Side-chain swaps in an antibody Fv against a Rhodococcus glyoxalase

The target is glyoxalase from the Rhodococcus erythropolis group: MAFDISALNPKQQEVVAFWQGYNVPGEWRLGATDERGATEVFMKGDGFEWSILIEPNGEMATQERRDGGEWETGIEI

The starting Fv, numbered sequentially along each chain, is: VH: QVQLQQPGSELVRPGASVKLSCKASGYTFTSLIMHWVKQRPGQGLEWIGNILVFNGLINYNEKFKRKATLTVDTSSNTAYMELSSLTSEDSAVYFCTVRQKGYWGQGTSVTVSS VL: DVVMTQTPLSLPVSLGDQASISCRSSQSVEYGEGLTLLHWYLQKPGQSPKLLIYKASDRFSGVPDRFSGSGSGTDFTLKISRVEAEDLGVYFCSQGVKQPYTFGGGTKLEIK

Structure prediction before any mutation:
């Protein structure tokens, strides 16, 4: 299945492209968008998963979990 | 402009608790992670933990899990850290920081004195 | 934990000198291909740390170009091409790749 973010605004697309640019192997999927326009994007890799919450202005935070465990705060730039 | 406002100092007694505040402005408080860092005089910086504001998700440095409790109040854009069972080892400056924005509060100097 | 080791502990200089500070990590601070979560801070007396360099080599907004960072993997360097009085203070490196996030012990840049 193709991962399609064309409906996201340019700043949000830029955040996704930034994280994709580090070539961590995994499958990306689009999550929900809330009423403020904040959108969650997921990446499932080998034994871990990211969740990236991306605001319309490009501010973002990450969460990470291992092997279906509990979510923890993720890495930041 | 990003601002993180912390009280300048707290004087507390051994065995007591103190709740430190960090009032944020100039960014979307709910969308970013707030970090807390300890600095004793003449010693390095120690990461205490962080909190992702919108869902309250917390990670602690294991060293501080029984010392610190992180909370947020989204109605006031304020992050809190409560330090419990205070001893002289807890006398330090405590910073809040939003690392993604490159901003730190000015720090709260906690003095534990009998 | 990732241990961050800075050298030297103290770096006495004359104004106008070049300064070089080393930071070494006990584990790689790389995430994926090319994301280096190694940061440099300057702390002046009575102040909070100020971000200088992030991702090993990127200058934070407003940081003069006399500051440069380099390195990869576990071995990193901060250079100041011409030290000015406002550059004096304690420099810390930090890793943001693995919690608990950790800092180097600091390098005090001071006048001879």
């Amino acid at each position: 299945m193709a991962f399609d973010i064309s409906a996201l605004n340019p700043k949000q697309q830029e955040v996704v492209a930034f994280w994709q640019g580090y070539n961590v192997p995994g499958e990306w999927r689009l999550g929900a968008t809330d009423e403020r326009g904040a959108t969650e994007v997921f990446m499932k890799g080998d034994g871990f998963e990211w969740s990236i919450l991306i605001e319309p202005n490009g501010e973002m935070a990450t969460q990470e979990r291992r092997d279906g465990g509990e979510w923890e705060t993720g890495i930041e730039i | 402009q990003v601002q993180l406002q912390q009280p300048g100092s707290e004087l507390v007694r051994p065995g007591a608790s103190v709740k430190l505040s960090c009032k944020a402005s100039g960014y979307t408080f709910t969308s970013l992670i707030m970090h807390w860092v300890k600095q004793r005089p003449g010693q390095g910086l120690e990461w205490i933990g962080n909190i992702l504001v919108f869902n309250g998700l917390i990670n602690y440095n294991e060293k501080f899990k029984r010392k610190a409790t992180l909370t947020v109040d989204t109605s006031s854009n304020t992050a809190y850290m409560e330090l419990s069972s205070l001893t002289s080892e807890d006398s330090a400056v405590y910073f809040c920081t939003v690392r993604q924005k490159g901003y730190w509060g000015q720090g709260t100097s906690v003095t534990v004195s009998s | 934990d990732v241990v961050m080791t800075q050298t030297p502990l103290s770096l006495p200089v004359s104004l106008g000198d070049q300064a070089s500070i080393s930071c070494r990590s006990s584990q790689s601070v790389e995430y994926g291909e090319g994301l280096t979560l190694l940061h440099w801070y300057l702390q002046k007396p009575g102040q909070s740390p100020k971000l200088l360099i992030y991702k090993a080599s990127d200058r934070f907004s407003g940081v003069p170009d006399r500051f440069s960072g380099s390195g990869s993997g576990t071995d990193f360097t901060l250079k100041i091409s011409r030290v000015e009085a406002e550059d004096l203070g304690v420099y810390f490196c930090s890793q943001g790749v693995k919690q608990p996030y950790t800092f180097g012990g600091g390098t005090k840049l001071e006048i001879k």

All structures and binding effects here are predicted by computation, not measured.

Problem: Heavy Phe54 rests against target Leu53. Rate its swap to Tyr: helps, hurts, or neutral?

Solution: It is predicted to help. The ring stays on target Leu53, and the added hydroxyl may suit the polar surroundings. This variant becomes the parent sequence, the best design so far, on which swaps are made and judged.

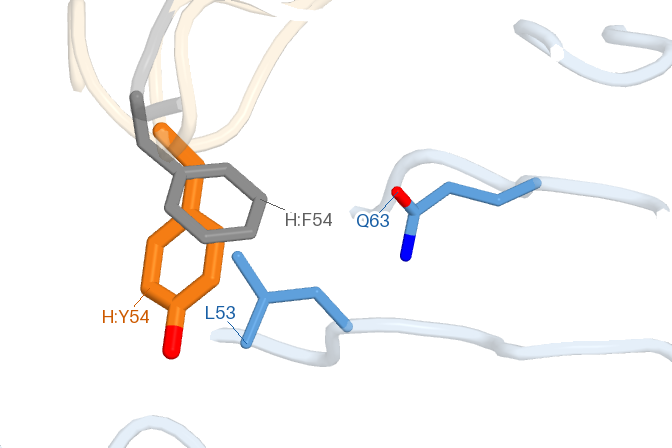
Heavy Phe54 (gray) to Tyr (orange), with target Leu53 and Gln63 in blue. Dashes in these pictures mark polar contacts in a single prediction; only those that persist from model to model count as bonds in the text.

Problem: Heavy Thr28 hydrogen-bonds to target Glu59, and heavy Asn59 to target Thr73. Does swapping Thr28 to His and Asn59 to Gln improve complementarity?

Solution: No, predicted binding worsens sharply. Both positions lose their hydrogen bonds, and heavy Asn50 lets go of target Thr73. The larger side chains probably misplace their polar groups.

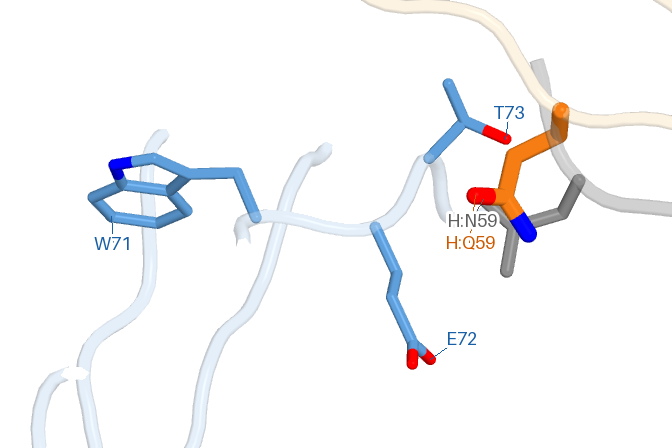
Heavy Asn59 to Gln, with target Trp71, Glu72 and Thr73.

Problem: Heavy Tyr54 touches target Leu53, and heavy Asn55 hydrogen-bonds to target Gln63. What consequence does swapping Tyr54 to Trp and Asn55 to Leu have?

Solution: Predicted binding becomes weaker. Both keep their partners, but leucine cannot make the hydrogen bond. That loss or the bulkier ring could be responsible.

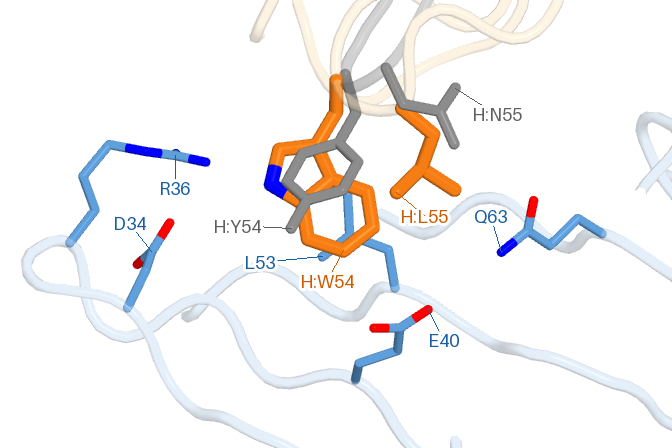
Heavy Tyr54 to Trp and Asn55 to Leu, with target Leu53 and Gln63.

Problem: Heavy Ser31 hydrogen-bonds to target Glu55, and heavy Leu52 lies against target Gln63. Would Ser31 to Asn with Leu52 to Gly help or hurt?

Solution: The pair is predicted to hurt badly. No reliable bound arrangement emerges, so losing leucine's packing is only a possible cause.

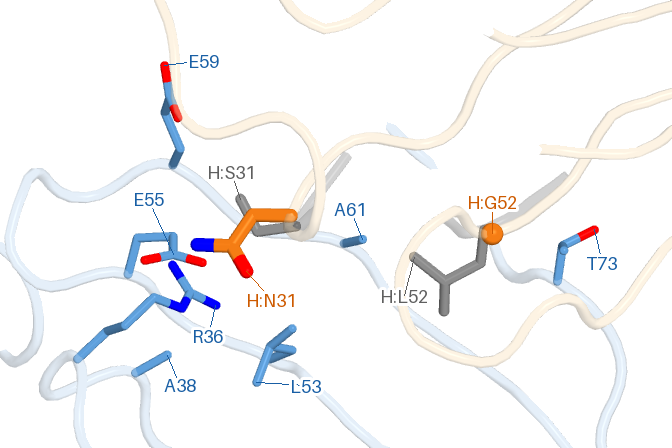
Heavy Ser31 to Asn and Leu52 to Gly, overlaid on the parent's pose near target Glu55 and Ala61.

Problem: Heavy Leu57 touches target Gln63, Trp71, Glu72 and Thr73. Sort its swap to Gln: stronger binder, weaker binder, or no change?

Solution: A much weaker predicted binder, which cannot be placed on the target with confidence. This patch probably needs a nonpolar side chain.

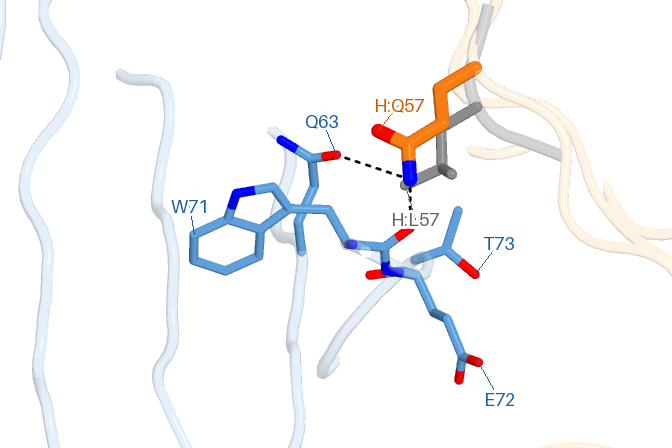
Heavy Leu57 to Gln, with target Gln63, Trp71, Glu72 and Thr73.

Problem: Heavy Arg99 grazes target Glu76 and Ile77, and light Gln99 hydrogen-bonds to target Thr73. Classify heavy Arg99 to Phe with light Gln99 to Lys as affinity-enhancing, affinity-reducing, or neutral.

Solution: Affinity-enhancing in the prediction, so both enter the parent sequence. The lysine keeps a bond to the backbone of target Thr73 and adds salt bridges to target Glu64 and Glu72, while the phenylalanine makes little contact. Charge pairing is a plausible reason, though neither swap is tested alone here.

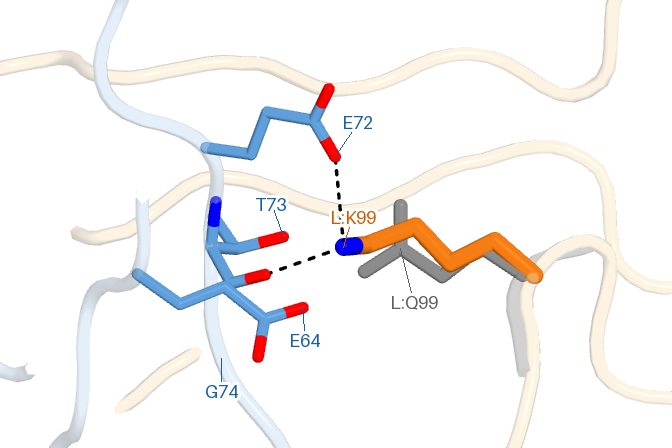
Light Gln99 to Lys, with target Glu64, Glu72 and Thr73.

Problem: Heavy Gln100 hydrogen-bonds to the backbone of target Met60, and light Glu33 bonds to target Tyr22 and Asn23. Rate Gln100 to Asn with Glu33 to Pro: helps, hurts, or neutral?

Solution: It hurts predicted binding. All these bonds disappear, probably because asparagine is too short and proline has neither a backbone NH nor a polar side chain.

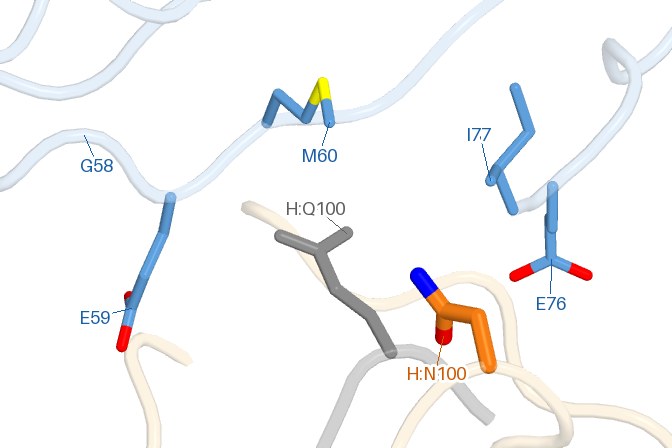
Heavy Gln100 to Asn, with target Met60 and Glu76.

Problem: Heavy Leu57 covers the patch around target Trp71, while heavy Phe99 only brushes target Glu76 and Ile77. Does swapping both to Gly improve complementarity?

Solution: No, predicted binding worsens greatly, leaving no trustworthy model of the complex. The glycines probably remove packing and loosen the loops.

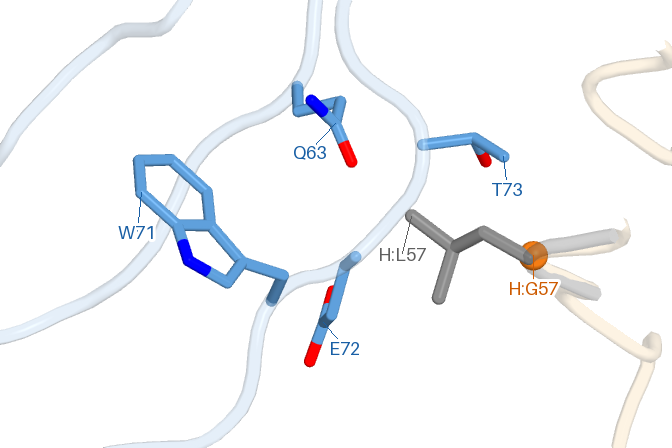
Heavy Leu57 to Gly, overlaid on the parent's pose near target Gln63 and Trp71.

Problem: Light Lys99 pairs with target Glu64 and Glu72 and bonds to target Thr73. What does its swap to Asn do to binding?

Solution: Modelled binding becomes weaker. Asparagine finds no lasting contact, suggesting that this acidic patch rewards lysine's reach and charge.

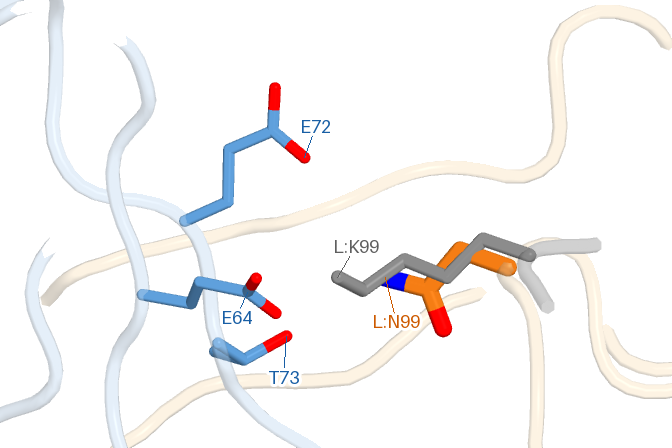
Light Lys99 to Asn, with target Glu64, Glu72 and Thr73.

Problem: Light Leu35 nestles against target Trp19, Tyr22 and Ile77. Would Leu35 to Phe help or hurt?

Solution: It is expected to hurt. The ring reaches target Phe18 and Ile75 but leaves target Ile77. A rigid aromatic group may fit here less well than an aliphatic one.

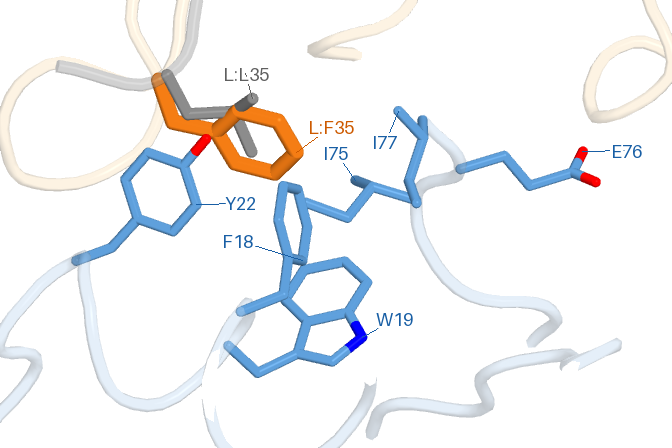
Light Leu35 to Phe, with target Phe18, Trp19, Tyr22 and Ile77.

Problem: Heavy Tyr27 scarcely reaches target Glu59. Does Tyr27 to Phe belong under stronger binder, weaker binder, or no change?

Solution: Weaker binder, by prediction. Phenylalanine makes no stable contact, and heavy Ser31 loses its hydrogen bond to target Glu55. The tyrosine hydroxyl may help position the loop.

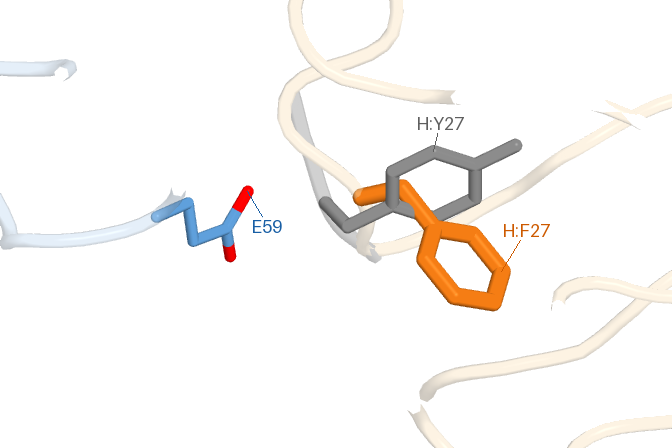
Heavy Tyr27 to Phe, with target Glu59.

Problem: Heavy Asn59 hydrogen-bonds to target Thr73, and heavy Lys101 forms a salt bridge with target Glu59. Is Asn59 to Arg with Lys101 to Asp affinity-enhancing, affinity-reducing, or neutral?

Solution: Strongly affinity-reducing, as computed. Arginine gains a salt bridge to target Glu72, but both original interactions vanish. Target Glu59 may also repel the aspartate.

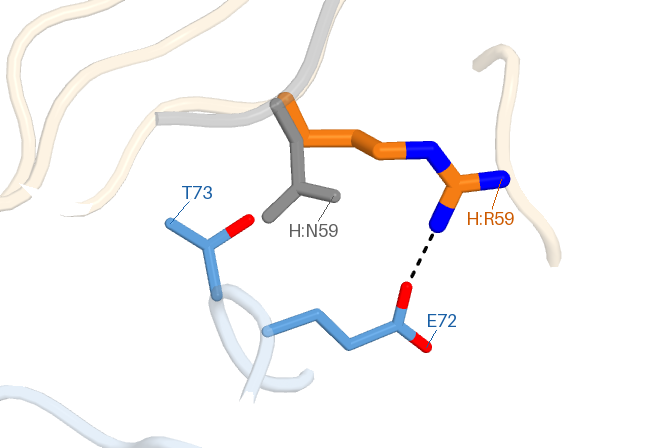
Heavy Asn59 to Arg, with target Glu72 and Thr73.

Problem: Heavy Asn50 both presses against and hydrogen-bonds to target Thr73. Rate Asn50 to Thr: helps, hurts, or neutral?

Solution: It hurts predicted binding severely. Threonine keeps a hydrogen bond but loses the packing, and light Lys99 loses its salt bridge to target Glu64. Shorter reach may matter, though the contacts hardly explain so large a drop.

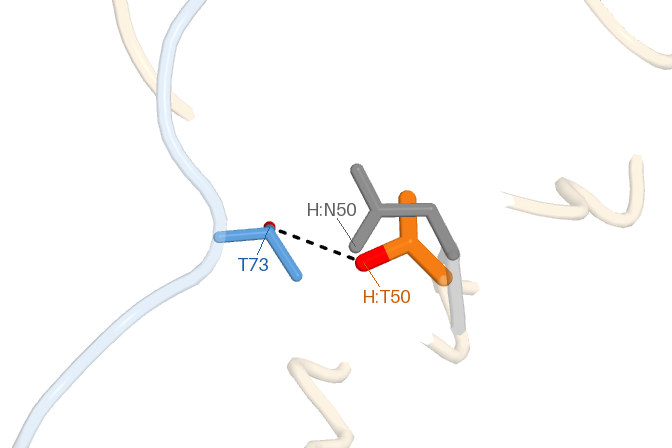
Heavy Asn50 to Thr, with target Thr73.

Problem: Heavy Thr30 skims target Arg36, and light Gly32 has only faint contact with target Tyr22 and Val24. Does Thr30 to Arg with Gly32 to Leu improve complementarity?

Solution: Yes, predicted binding improves, and both join the parent sequence. Leucine settles against target Tyr22, Val24 and Trp50, while arginine lies against target Arg36. The added packing may outweigh that meeting of like charges and the loss of light Glu33's hydrogen bonds, but each swap's share is unknown.

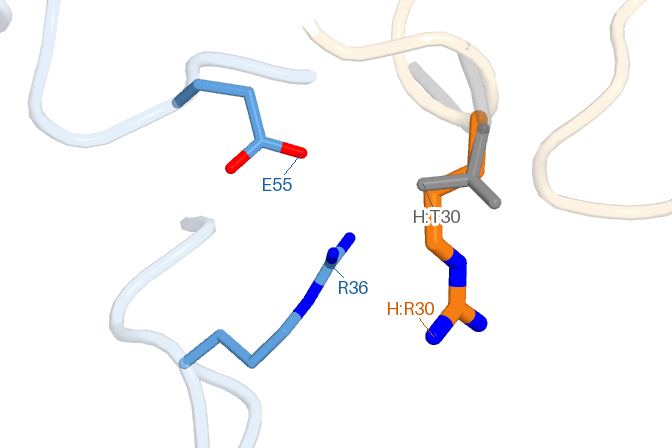
Heavy Thr30 to Arg, with target Arg36 and Glu55.

Problem: Heavy Arg30 touches target Arg36, and heavy Tyr54 now hydrogen-bonds to target Asp34 while touching target Leu53. What consequence does Arg30 to Thr with Tyr54 to Arg have?

Solution: Essentially none for predicted binding, so the parent sequence stays. Heavy Arg54 keeps the packing and forms a salt bridge with target Asp34. It may substitute for tyrosine, or the swaps may offset each other.

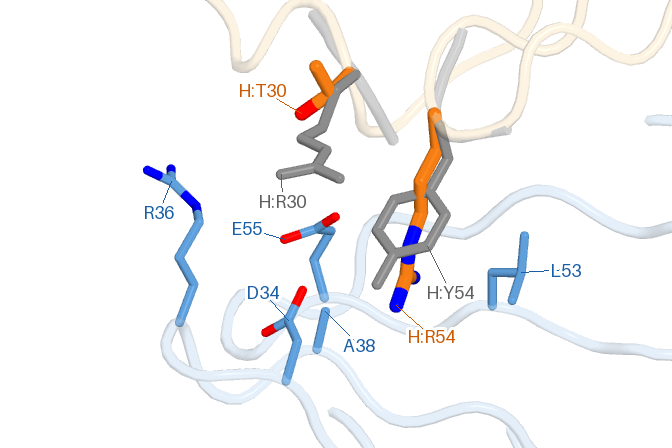
Heavy Tyr54 to Arg and Arg30 to Thr, with target Asp34, Arg36 and Leu53.

Problem: Light Leu35 still contacts target Trp19, Tyr22 and Ile77. Would Leu35 to Met help or hurt?

Solution: Neither, really, in the prediction, and leucine stays. Methionine keeps those partners and adds target Phe18, probably flexing to fit where phenylalanine cannot.

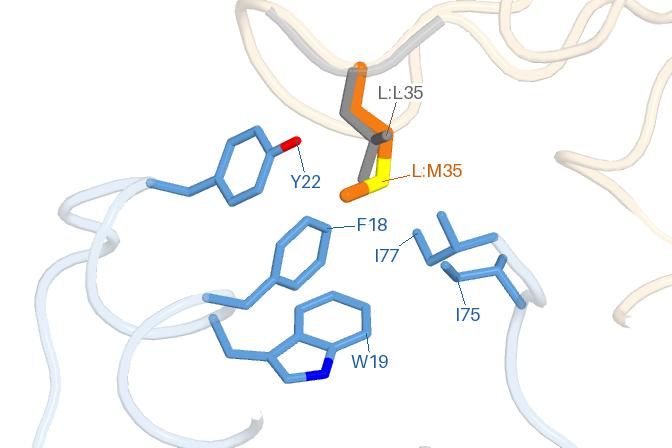
Light Leu35 to Met, with target Phe18, Trp19, Tyr22 and Ile77.

Problem: Light Gly34 just grazes target Tyr22. Sort Gly34 to Met: stronger binder, weaker binder, or no change?

Solution: No appreciable change is predicted, and glycine stays. Methionine meets target Trp19, Tyr22 and Trp50, but light Leu32 shifts from target Tyr22 and Val24 to target Phe48. The two side chains may compete for one surface.

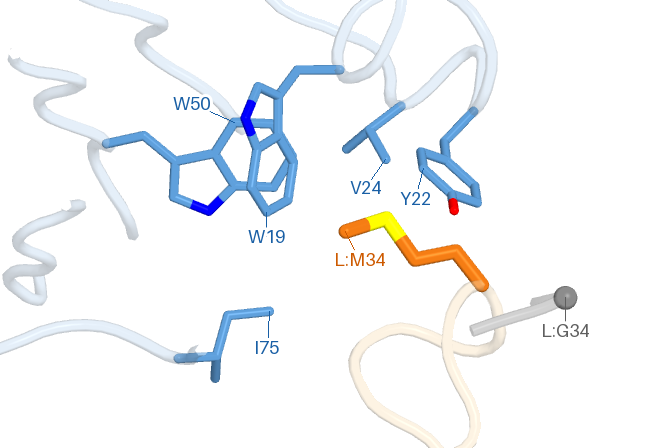
Light Gly34 to Met, with target Trp19, Tyr22 and Trp50.

Problem: Heavy Ile33 touches target Ala61, Thr73 and Glu76, and heavy Gln100 bonds to the backbone of target Met60. Classify Ile33 to Tyr with Gln100 to Asn as affinity-enhancing, affinity-reducing, or neutral.

Solution: Affinity-reducing, as modelled. Tyrosine adds hydrogen bonds to the backbone of target Thr62 and Gly74, but asparagine again loses the bond to target Met60. That loss may dominate, though the ring's bulk could also carry a cost.

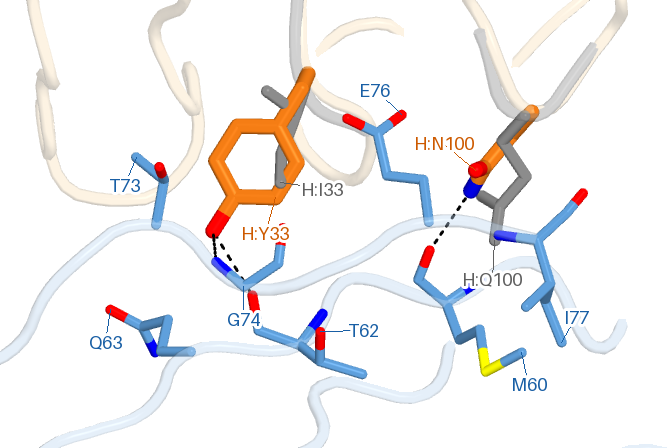
Heavy Ile33 to Tyr and Gln100 to Asn, with target Met60, Thr62 and Gly74.

The best design overall carries heavy Thr30 to Arg, Phe54 to Tyr and Arg99 to Phe, plus light Gly32 to Leu and Gln99 to Lys. It is predicted to bind far better than the start: VH: QVQLQQPGSELVRPGASVKLSCKASGYTFRSLIMHWVKQRPGQGLEWIGNILVYNGLINYNEKFKRKATLTVDTSSNTAYMELSSLTSEDSAVYFCTVFQKGYWGQGTSVTVSS VL: DVVMTQTPLSLPVSLGDQASISCRSSQSVEYLEGLTLLHWYLQKPGQSPKLLIYKASDRFSGVPDRFSGSGSGTDFTLKISRVEAEDLGVYFCSQGVKKPYTFGGGTKLEIK

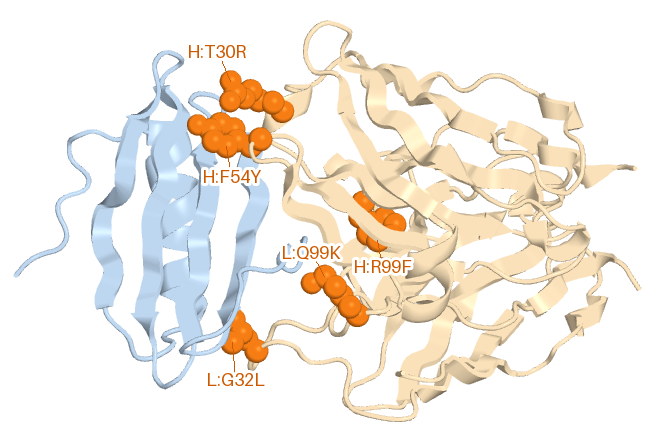
The final complex, with the target pale blue, the binder pale orange and the changed side chains as orange spheres.

The predictions favor a binder that surrounds target Trp71 to Thr73 with nonpolar heavy Leu57, the short amides of heavy Asn50 and Asn59, and long, positive light Lys99. They favor aliphatic side chains at light 32 and 35 for the hydrophobic patch around target Tyr22, and tyrosine at heavy 27 and 54. Paired swaps suggest, less firmly, keeping the polar contacts of heavy Thr28, Asn55, Gln100 and Lys101.

They disfavor a polar or missing side chain at heavy 57, a ring at light 35, and resizing residues whose hydrogen bonds already fit. New contacts tend to bring no predicted gain when they merely displace existing ones.